Designing a minibinder against a Pseudomonas DUF6531 domain-containing protein

The site on this DUF6531 domain-containing protein from Pseudomonas poses two chemical problems: a strand edge offers backbone groups that need hydrogen-bond partners, and the neighbouring sheet mixes hydrophobic side chains with charged ones. All structures here are computed, and every stated effect on binding is a prediction, not a measurement.

Target: MPGPFPIEWERIYHSRLAEYDQGSLGARWVTEFTTRIDIVGKGVLFHDFDGRSHAFELPKVGKALFNAIEDLLLVRSTDSELVICRGFVRKEYYLRVGDRYYLRKILLENDAGCMLHYEHRHDGRPVLSDIITFQGDAKNVLRHLGTLIDDHGHIKGLWEMR

Starting binder: PDDLQIDIERTPDGVNVYLNYKGKNYSVRVTYDGDDDGDDDDDMYVIDFTFDDDDFDSSDDLLFILLLPLSLFLRLRR

Predicted structure:
Amino acid sequence: MPGPFPIEWERIYHSRLAEYDQGSLGARWVTEFTTRIDIVGKGVLFHDFDGRSHAFELPKVGKALFNAIEDLLLVRSTDSELVICRGFVRKEYYLRVGDRYYLRKILLENDAGCMLHYEHRHDGRPVLSDIITFQGDAKNVLRHLGTLIDDHGHIKGLWEMR
Amino acid sequence: PDDLQIDIERTPDGVNVYLNYKGKNYSVRVTYDGDDDGDDDDDMYVIDFTFDDDDFDSSDDLLFILLLPLSLFLRLRR
């Protein structure tokens, strides 16, 4: 049993997560992990999980743009990384592959978060394959989820690994 | 955070914020940029930042350094 959590806490937590493997957790997790940032012309379009999209110019490295109405901060930390910060607390890290930045990591307060891993399909497009949640140190894994992917690369469900 | 020093300079279109945080110097410029197209959104802000390249090693520190000047500017705008 990995991690610094008490055994009783980890046993209870794993039991409740197993109940989530059926559909409802998968649907919620899939929605929140479908966000991405597309390069469109000279700018970018952030596709949020609520179906809205937010336009920004593509900033140079060392610049950030803040949309105060939507409370979205877009940071270009490197040539290949964009960060969306929401409400000054939730940080979403996006890594560029081609004309799209893909969600790679989410950090919340209290050092909780998740990492997203992608596999390349034969057409070269990344497809989300694994979601690893953690708390505190990234070595304190709470869940390891695999994805079920349809023919179009959309996530149809989640299943717990380990 | 320990060892934070801040100097703020108001400009006609924003603020310049100079920070010393954990012994490193940061310069952050926040400006409003909203008048190029007809139906402008008054709430889009551009933040230029620079770091000492020698010792950048934390993305949490980066976001802290960006969010502090932004929140100060939003407060001062009133």
């Amino acid at each position: 049993m990995p991690g610094p959590f008490p055994i009783e806490w980890e046993r209870i937590y794993h039991s409740r997560l197993a109940e989530y493997d059926q559909g409802s957790l998968g649907a919620r997790w899939v929605t929140e992990f479908t966000t991405r940032i597309d390069i469109v012309g000279k700018g970018v379009l952030f596709h949020d999980f609520d179906g809205r999209s937010h336009a920004f110019e593509l900033p140079k490295v060392g610049k950030a743009l803040f949309n105060a109405i939507e409370d979205l901060l877009l940071v270009r930390s490197t040539d290949s990384e964009l960060v969306i910060c929401r409400g000054f607390v939730r940080k979403e890290y996006y890594l560029r592959v081609g004309d799209r930045y893909y969600l790679r990591k989410i950090l919340l307060e209290n050092d909780a978060g998740c990492m997203l891993h992608y596999e390349h399909r034969h057409d070269g497009r990344p497809v989300l394959s694994d979601i690893i949640t953690f708390q505190g140190d990234a070595k304190n894994v709470l869940r390891h989820l695999g994805t079920l992917i349809d023919d179009h690369g959309h996530i149809k469900g989640l299943w717990e690994m380990r | 955070p320990d060892d934070l020093q801040i100097d703020i300079e108001r400009t006609p279109d924003g603020v310049n914020v100079y920070l010393n945080y954990k012994g490193k110097n940061y310069s952050v410029r926040v400006t409003y940029d909203g008048d190029d197209d007809g139906d402008d959104d008054d709430d889009m802000y551009v933040i230029d930042f620079t770091f000492d390249d020698d010792d950048f090693d934390s993305s949490d520190d980066l976001l802290f350094i960006l969010l502090l000047p932004l929140s100060l500017f939003l407060r001062l705008r009133r």

The 78-residue binder pairs its fourth strand with that edge and lays its helix across the sheet. Each trial modifies the incumbent, the best design so far. Target residues are identified as such; all others belong to the binder.

Trial 1. D48E+F49W alters the pairing strand, where Asp48 forms a salt bridge with target Lys63 and Phe49 contacts target Gly62, Lys63 and Val75. Predicted affinity rises, and both changes are kept. Glu48 loses the bridge, but Trp49 retains the backbone hydrogen bond to target Gly62 and also reaches target Ala64, while Ser59 gains a hydrogen bond to target Glu81. Either addition may contribute.

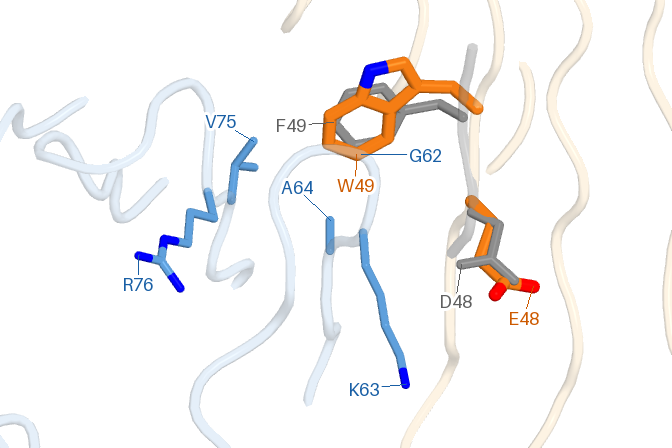
F49W and D48E near target Gly62, Lys63, Ala64 and Val75, with old side chains gray, new ones orange and target residues blue. In every panel, a dashed line is a polar contact in that particular model; the text goes by what most predictions agree on, which may be fewer bonds.

Trial 2. D43N+W49L replaces loop residue Asp43, which touches target Ala68 and Ile69, and the newly placed Trp49. The modelled interface improves, making this the incumbent. Asn43 contacts only target Ile69 and Leu49 only target Gly62, though Leu63 gains target Tyr93. These sparser contacts do not explain the gain.

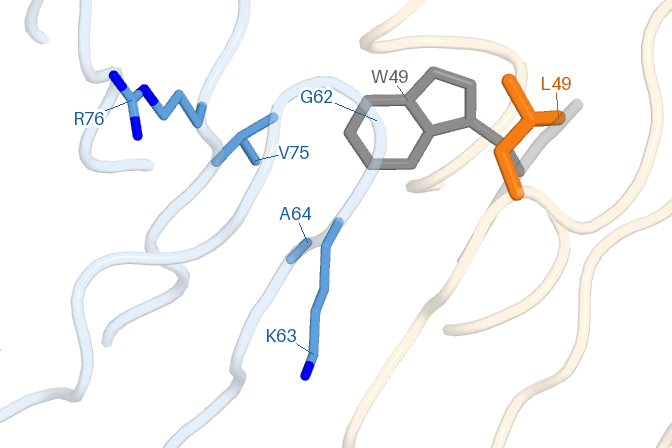
W49L beside target Gly62, Lys63, Ala64 and Val75.

Trial 3. Q5T+N20T+S59L changes two strand residues without steady target contacts and the helix residue Ser59, now grazing target Ser77, Thr78 and Glu81. The combination is expected to reduce affinity sharply. Leu59 rests against target Ser77 and Tyr93, and Asp60 loses its hydrogen bond to that tyrosine. Leucine may be intruding on a polar patch.

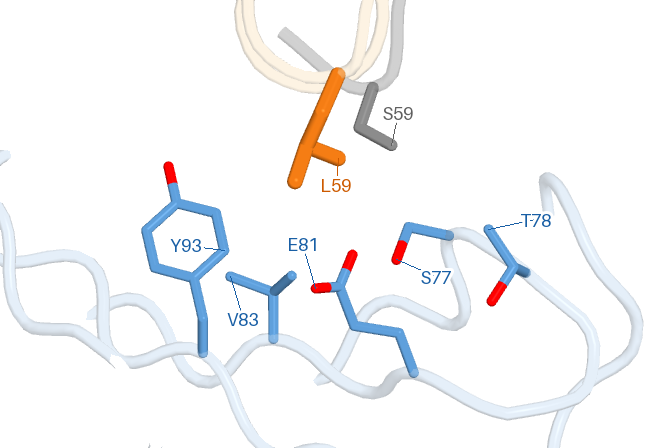
S59L with target Ser77, Thr78, Glu81 and Tyr93.

Trial 4. Y45W+V46W enlarges two residues of the pairing strand: Tyr45 lies against target Phe66 and Ala68, and Val46 against target Leu65. The modelled interface deteriorates severely. No reliable binding arrangement emerges, possibly because two adjacent indole rings crowd the strand pairing.

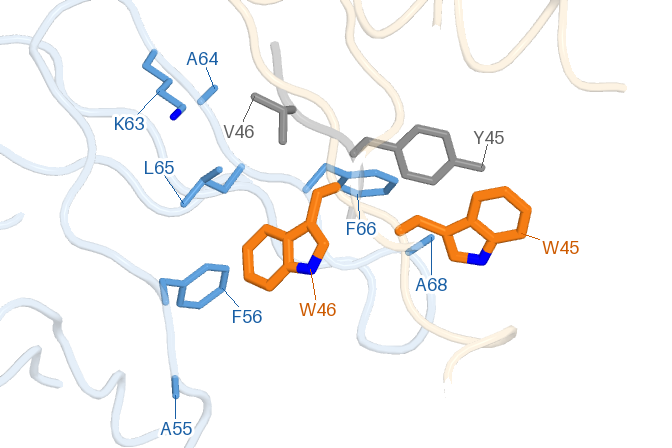
Y45W and V46W laid onto the earlier design's pose, near target Leu65, Phe66 and Ala68.

Trial 5. D60E+L70I changes the helix at Asp60, hydrogen-bonded to target Tyr93, and Leu70, which touches target Phe66 and Phe88. Predicted affinity falls. Glu60 preserves the hydrogen bond, but Ile70 loses target Phe88, suggesting that a side chain branched near the backbone fits these rings less well.

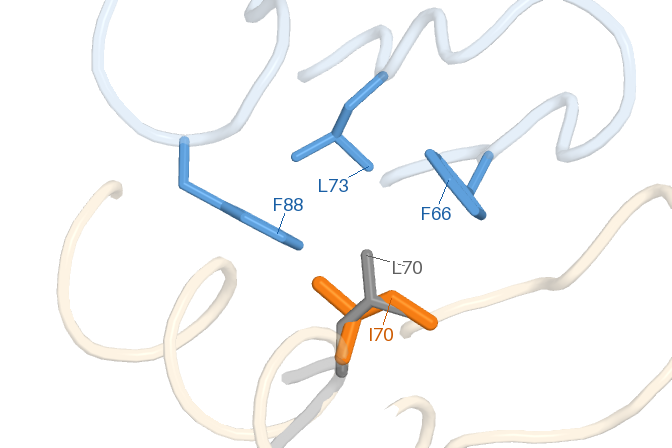
L70I with target Phe66, Leu73 and Phe88.

Trial 6. D7R+S59L combines a charge reversal at Asp7, away from the interface, with replacement of Ser59 beside target Glu81. The pair is predicted to destabilize the complex strongly. Leu59 again meets target Tyr93 and Asp60 again loses its hydrogen bond; Leu67 also leaves target Cys85. The recurrence points toward Leu59 without isolating it.

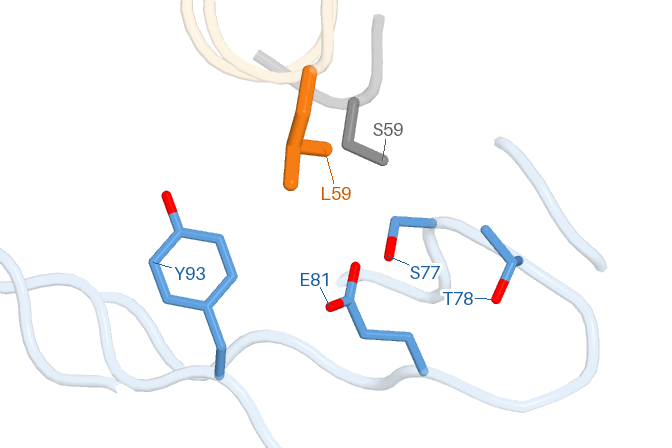
S59L near target Ser77, Thr78, Glu81 and Tyr93.

Trial 7. D33K+R78Q alters two charged loop residues, neither in steady contact with the target. Predicted affinity is essentially unchanged, and the incumbent stays. The replacements also make no lasting contacts, which probably explains the tolerance.

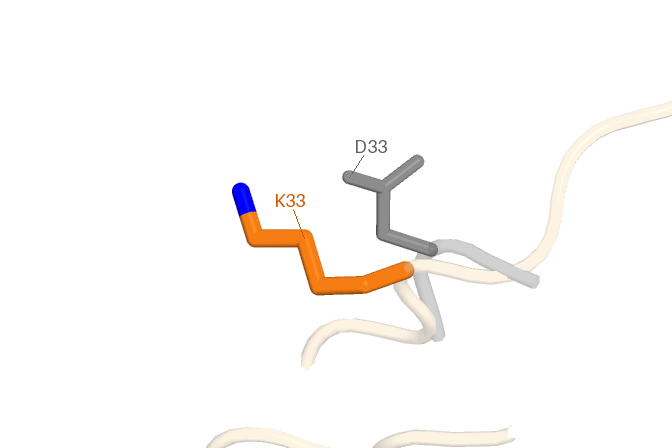
D33K, with no target residue close enough to be drawn.

Trial 8. L63S+S71L changes the helix where Leu63 covers target Val75, Val83 and Tyr93 and Ser71 touches target Phe88. A large fall in affinity is predicted. Ser63 makes only glancing contacts, and although Leu71 touches target Phe88, Leu70 and Leu74 both lose it. Removing a hydrophobic anchor probably unseats the helix.

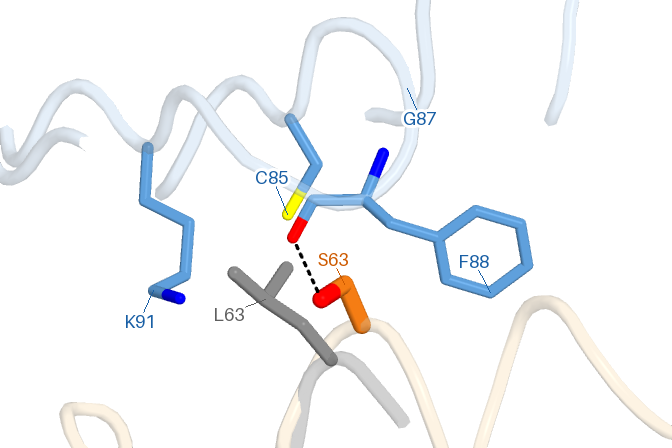
L63S, with the old binder laid onto the new pose, near target Cys85, Phe88 and Lys91.

Trial 9. L4I+D60E+L68V changes two leucines without steady target contacts and lengthens Asp60, the partner of target Tyr93. The set is expected to enhance affinity, and all three changes carry forward. Glu60 keeps the hydrogen bond and adds packing against the tyrosine, although Leu67 loses target Cys85. The extra methylene may help, which would implicate L70I in trial 5, but neither change is tested alone.

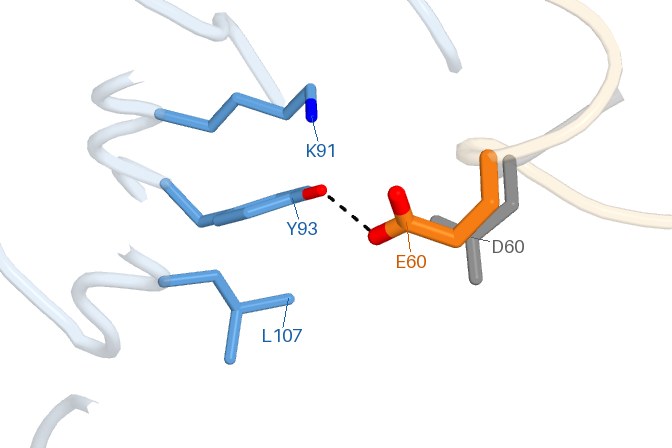
D60E with target Lys91, Tyr93 and Leu107.

Trial 10. S59L+L72T replaces Ser59, now hydrogen-bonded to target Glu81, and Leu72, a helix residue with no steady target partner. Predicted affinity drops steeply. The binder's placement becomes uncertain, so new contacts cannot be assigned. All three combinations containing S59L fare badly, suggesting that this position suits a small polar residue.

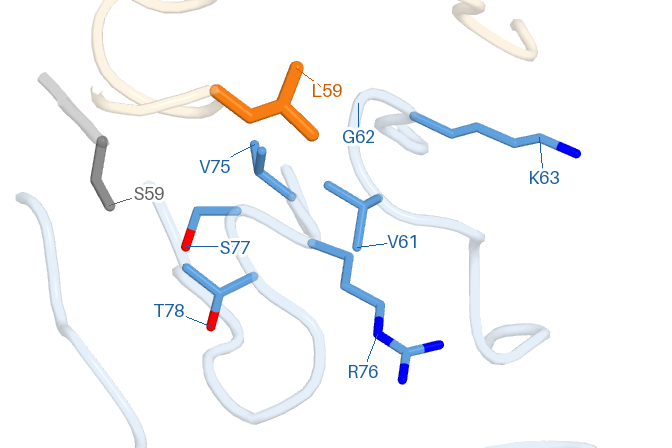
S59L laid onto the earlier design's pose, near target Val75, Arg76, Ser77 and Thr78.

Trial 11. G34K+V46D+L49W changes Gly34, in a loop away from the target, Val46, against target Leu65, and Leu49, against target Gly62. The modelled interface deteriorates markedly. Asp46 only brushes target Ala64 and Leu65. Trp49 spreads over target Gly62 through Ala64 but lacks the backbone hydrogen bond, and Ser59 and Glu60 lose their hydrogen bonds too. A carboxylate beside a hydrophobic partner is one plausible cause.

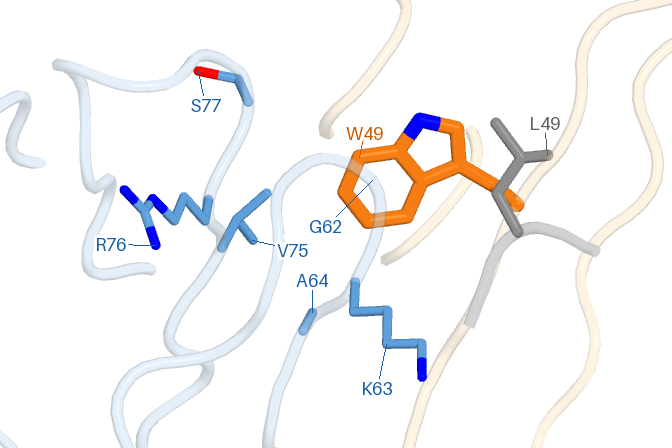
L49W with target Gly62, Lys63, Ala64 and Val75.

Trial 12. L49W+L70I replaces the leucines touching target Gly62 and target Phe66 and Phe88, respectively. Together they are predicted to destabilize the complex. Trp49 again lacks the backbone hydrogen bond, Ser59 loses target Glu81, and Ile70 exchanges target Phe88 for target Leu73. Since tryptophan kept that backbone bond in trial 1, its fit probably depends on the surrounding sequence.

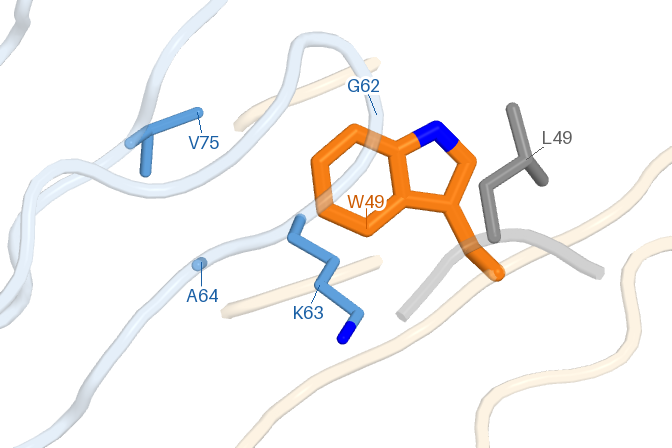
L49W near target Gly62, Lys63, Ala64 and Val75.

Trial 13. N43Q+E60Y alters Asn43, which now bonds through its backbone to target Ala68 and touches target Ile69, and Glu60, which engages target Tyr93. The changes are expected to reduce affinity greatly. The model cannot place the binder reliably; an aromatic ring may be a poor substitute for the carboxylate at position 60, though Gln43 could also be responsible.

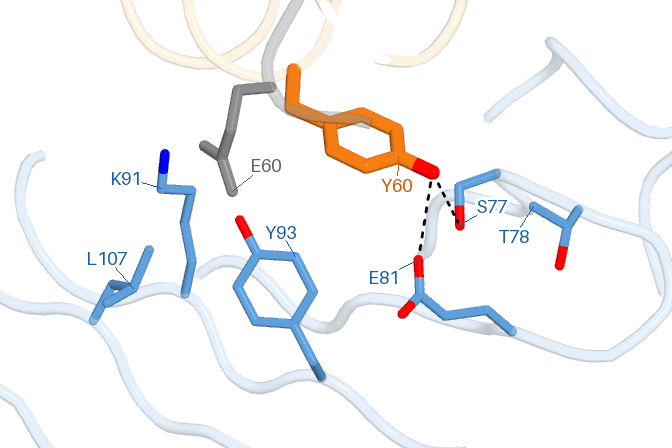
E60Y with target Glu81, Lys91, Tyr93 and Leu107.

Trial 14. D40V+I47V changes Asp40, a loop residue skimming target Ile69, and Ile47, which both hydrogen-bonds to and rests on target Ala64. Predicted affinity holds roughly steady, so neither change is adopted. Val40 grazes target Glu57, and Val46 picks up target Lys63. Val47 loses its packing but keeps the backbone bond, which may be the more important interaction.

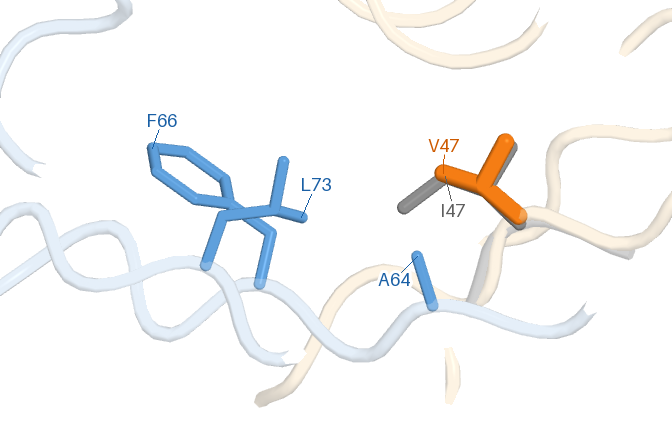
I47V with target Ala64, Phe66 and Leu73.

Trial 15. E48F+L66K replaces Glu48, now salt-bridged to target Lys60, and Leu66, in light contact with target Gly62, Ala64 and Val75. The complex is predicted to be much less stable. No dependable pose is found. Losing an ion pair and placing a charge against a nonpolar surface could both be costly.

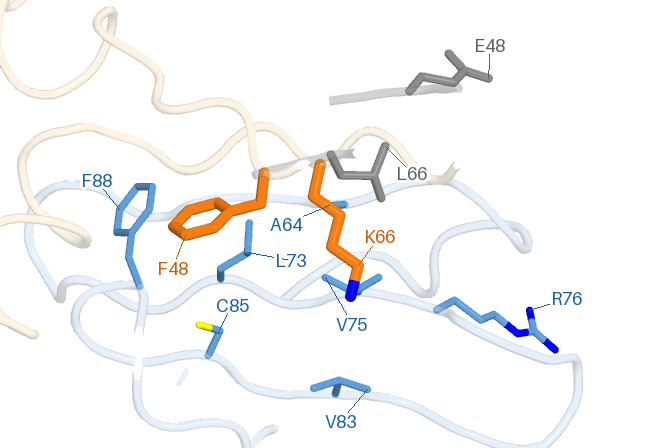
E48F and L66K laid onto the earlier design's pose, near target Ala64, Leu73 and Val75.

Trial 16. F56H+L67I changes loop residue Phe56, which lightly touches target Val61 and Ser77, and helix residue Leu67, against target Leu73 and Phe88. The modelled interface is about as good as before, and the incumbent stands. His56 has no steady contact, while Ile67 keeps both partners, suggesting that either aliphatic shape serves there.

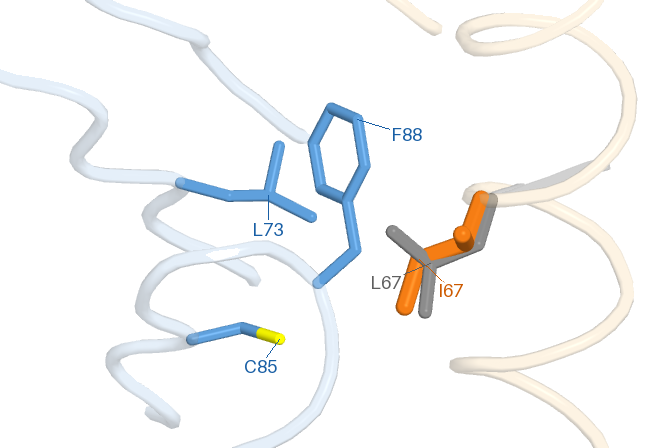
L67I with target Leu73, Cys85 and Phe88.

The best design is that of trial 9, carrying L4I+D43N+D48E+F49L+D60E+L68V relative to the start. Its predicted affinity is far higher, and its interface is modelled with confidence.

Final binder: PDDIQIDIERTPDGVNVYLNYKGKNYSVRVTYDGDDDGDDDDNMYVIELTFDDDDFDSSEDLLFILLVPLSLFLRLRR

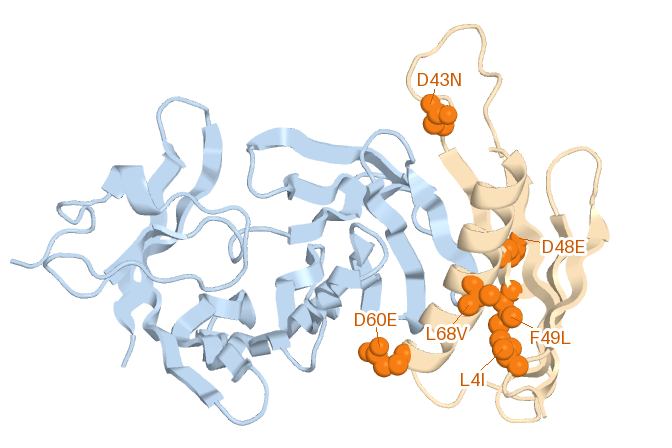
The final complex, with the target pale blue, the binder pale orange and side chains that differ from the start as orange spheres.

The predictions favor a binder that pairs with the target's edge through backbone hydrogen bonds from positions 43, 45, 47 and 49 to target Ala68, Phe66, Ala64 and Gly62. Along that strand, Met44, Tyr45 and Val46 supply nonpolar packing, Glu48 meets target Lys60, and leucine suffices at position 49. On the helix, the favored pattern is aliphatic side chains at 63, 67, 70 and 74, covering target Val75, Val83, Leu73, Phe66 and Phe88, with a small polar Ser59 for target Glu81 and an acidic Glu60 for target Tyr93.

Although every change is tested in combination, the predictions argue against leucine at 59, serine at 63, isoleucine at 70, adjacent tryptophans at 45 and 46, charges at 46 or 66, and aromatic rings in place of the acids at 48 and 60.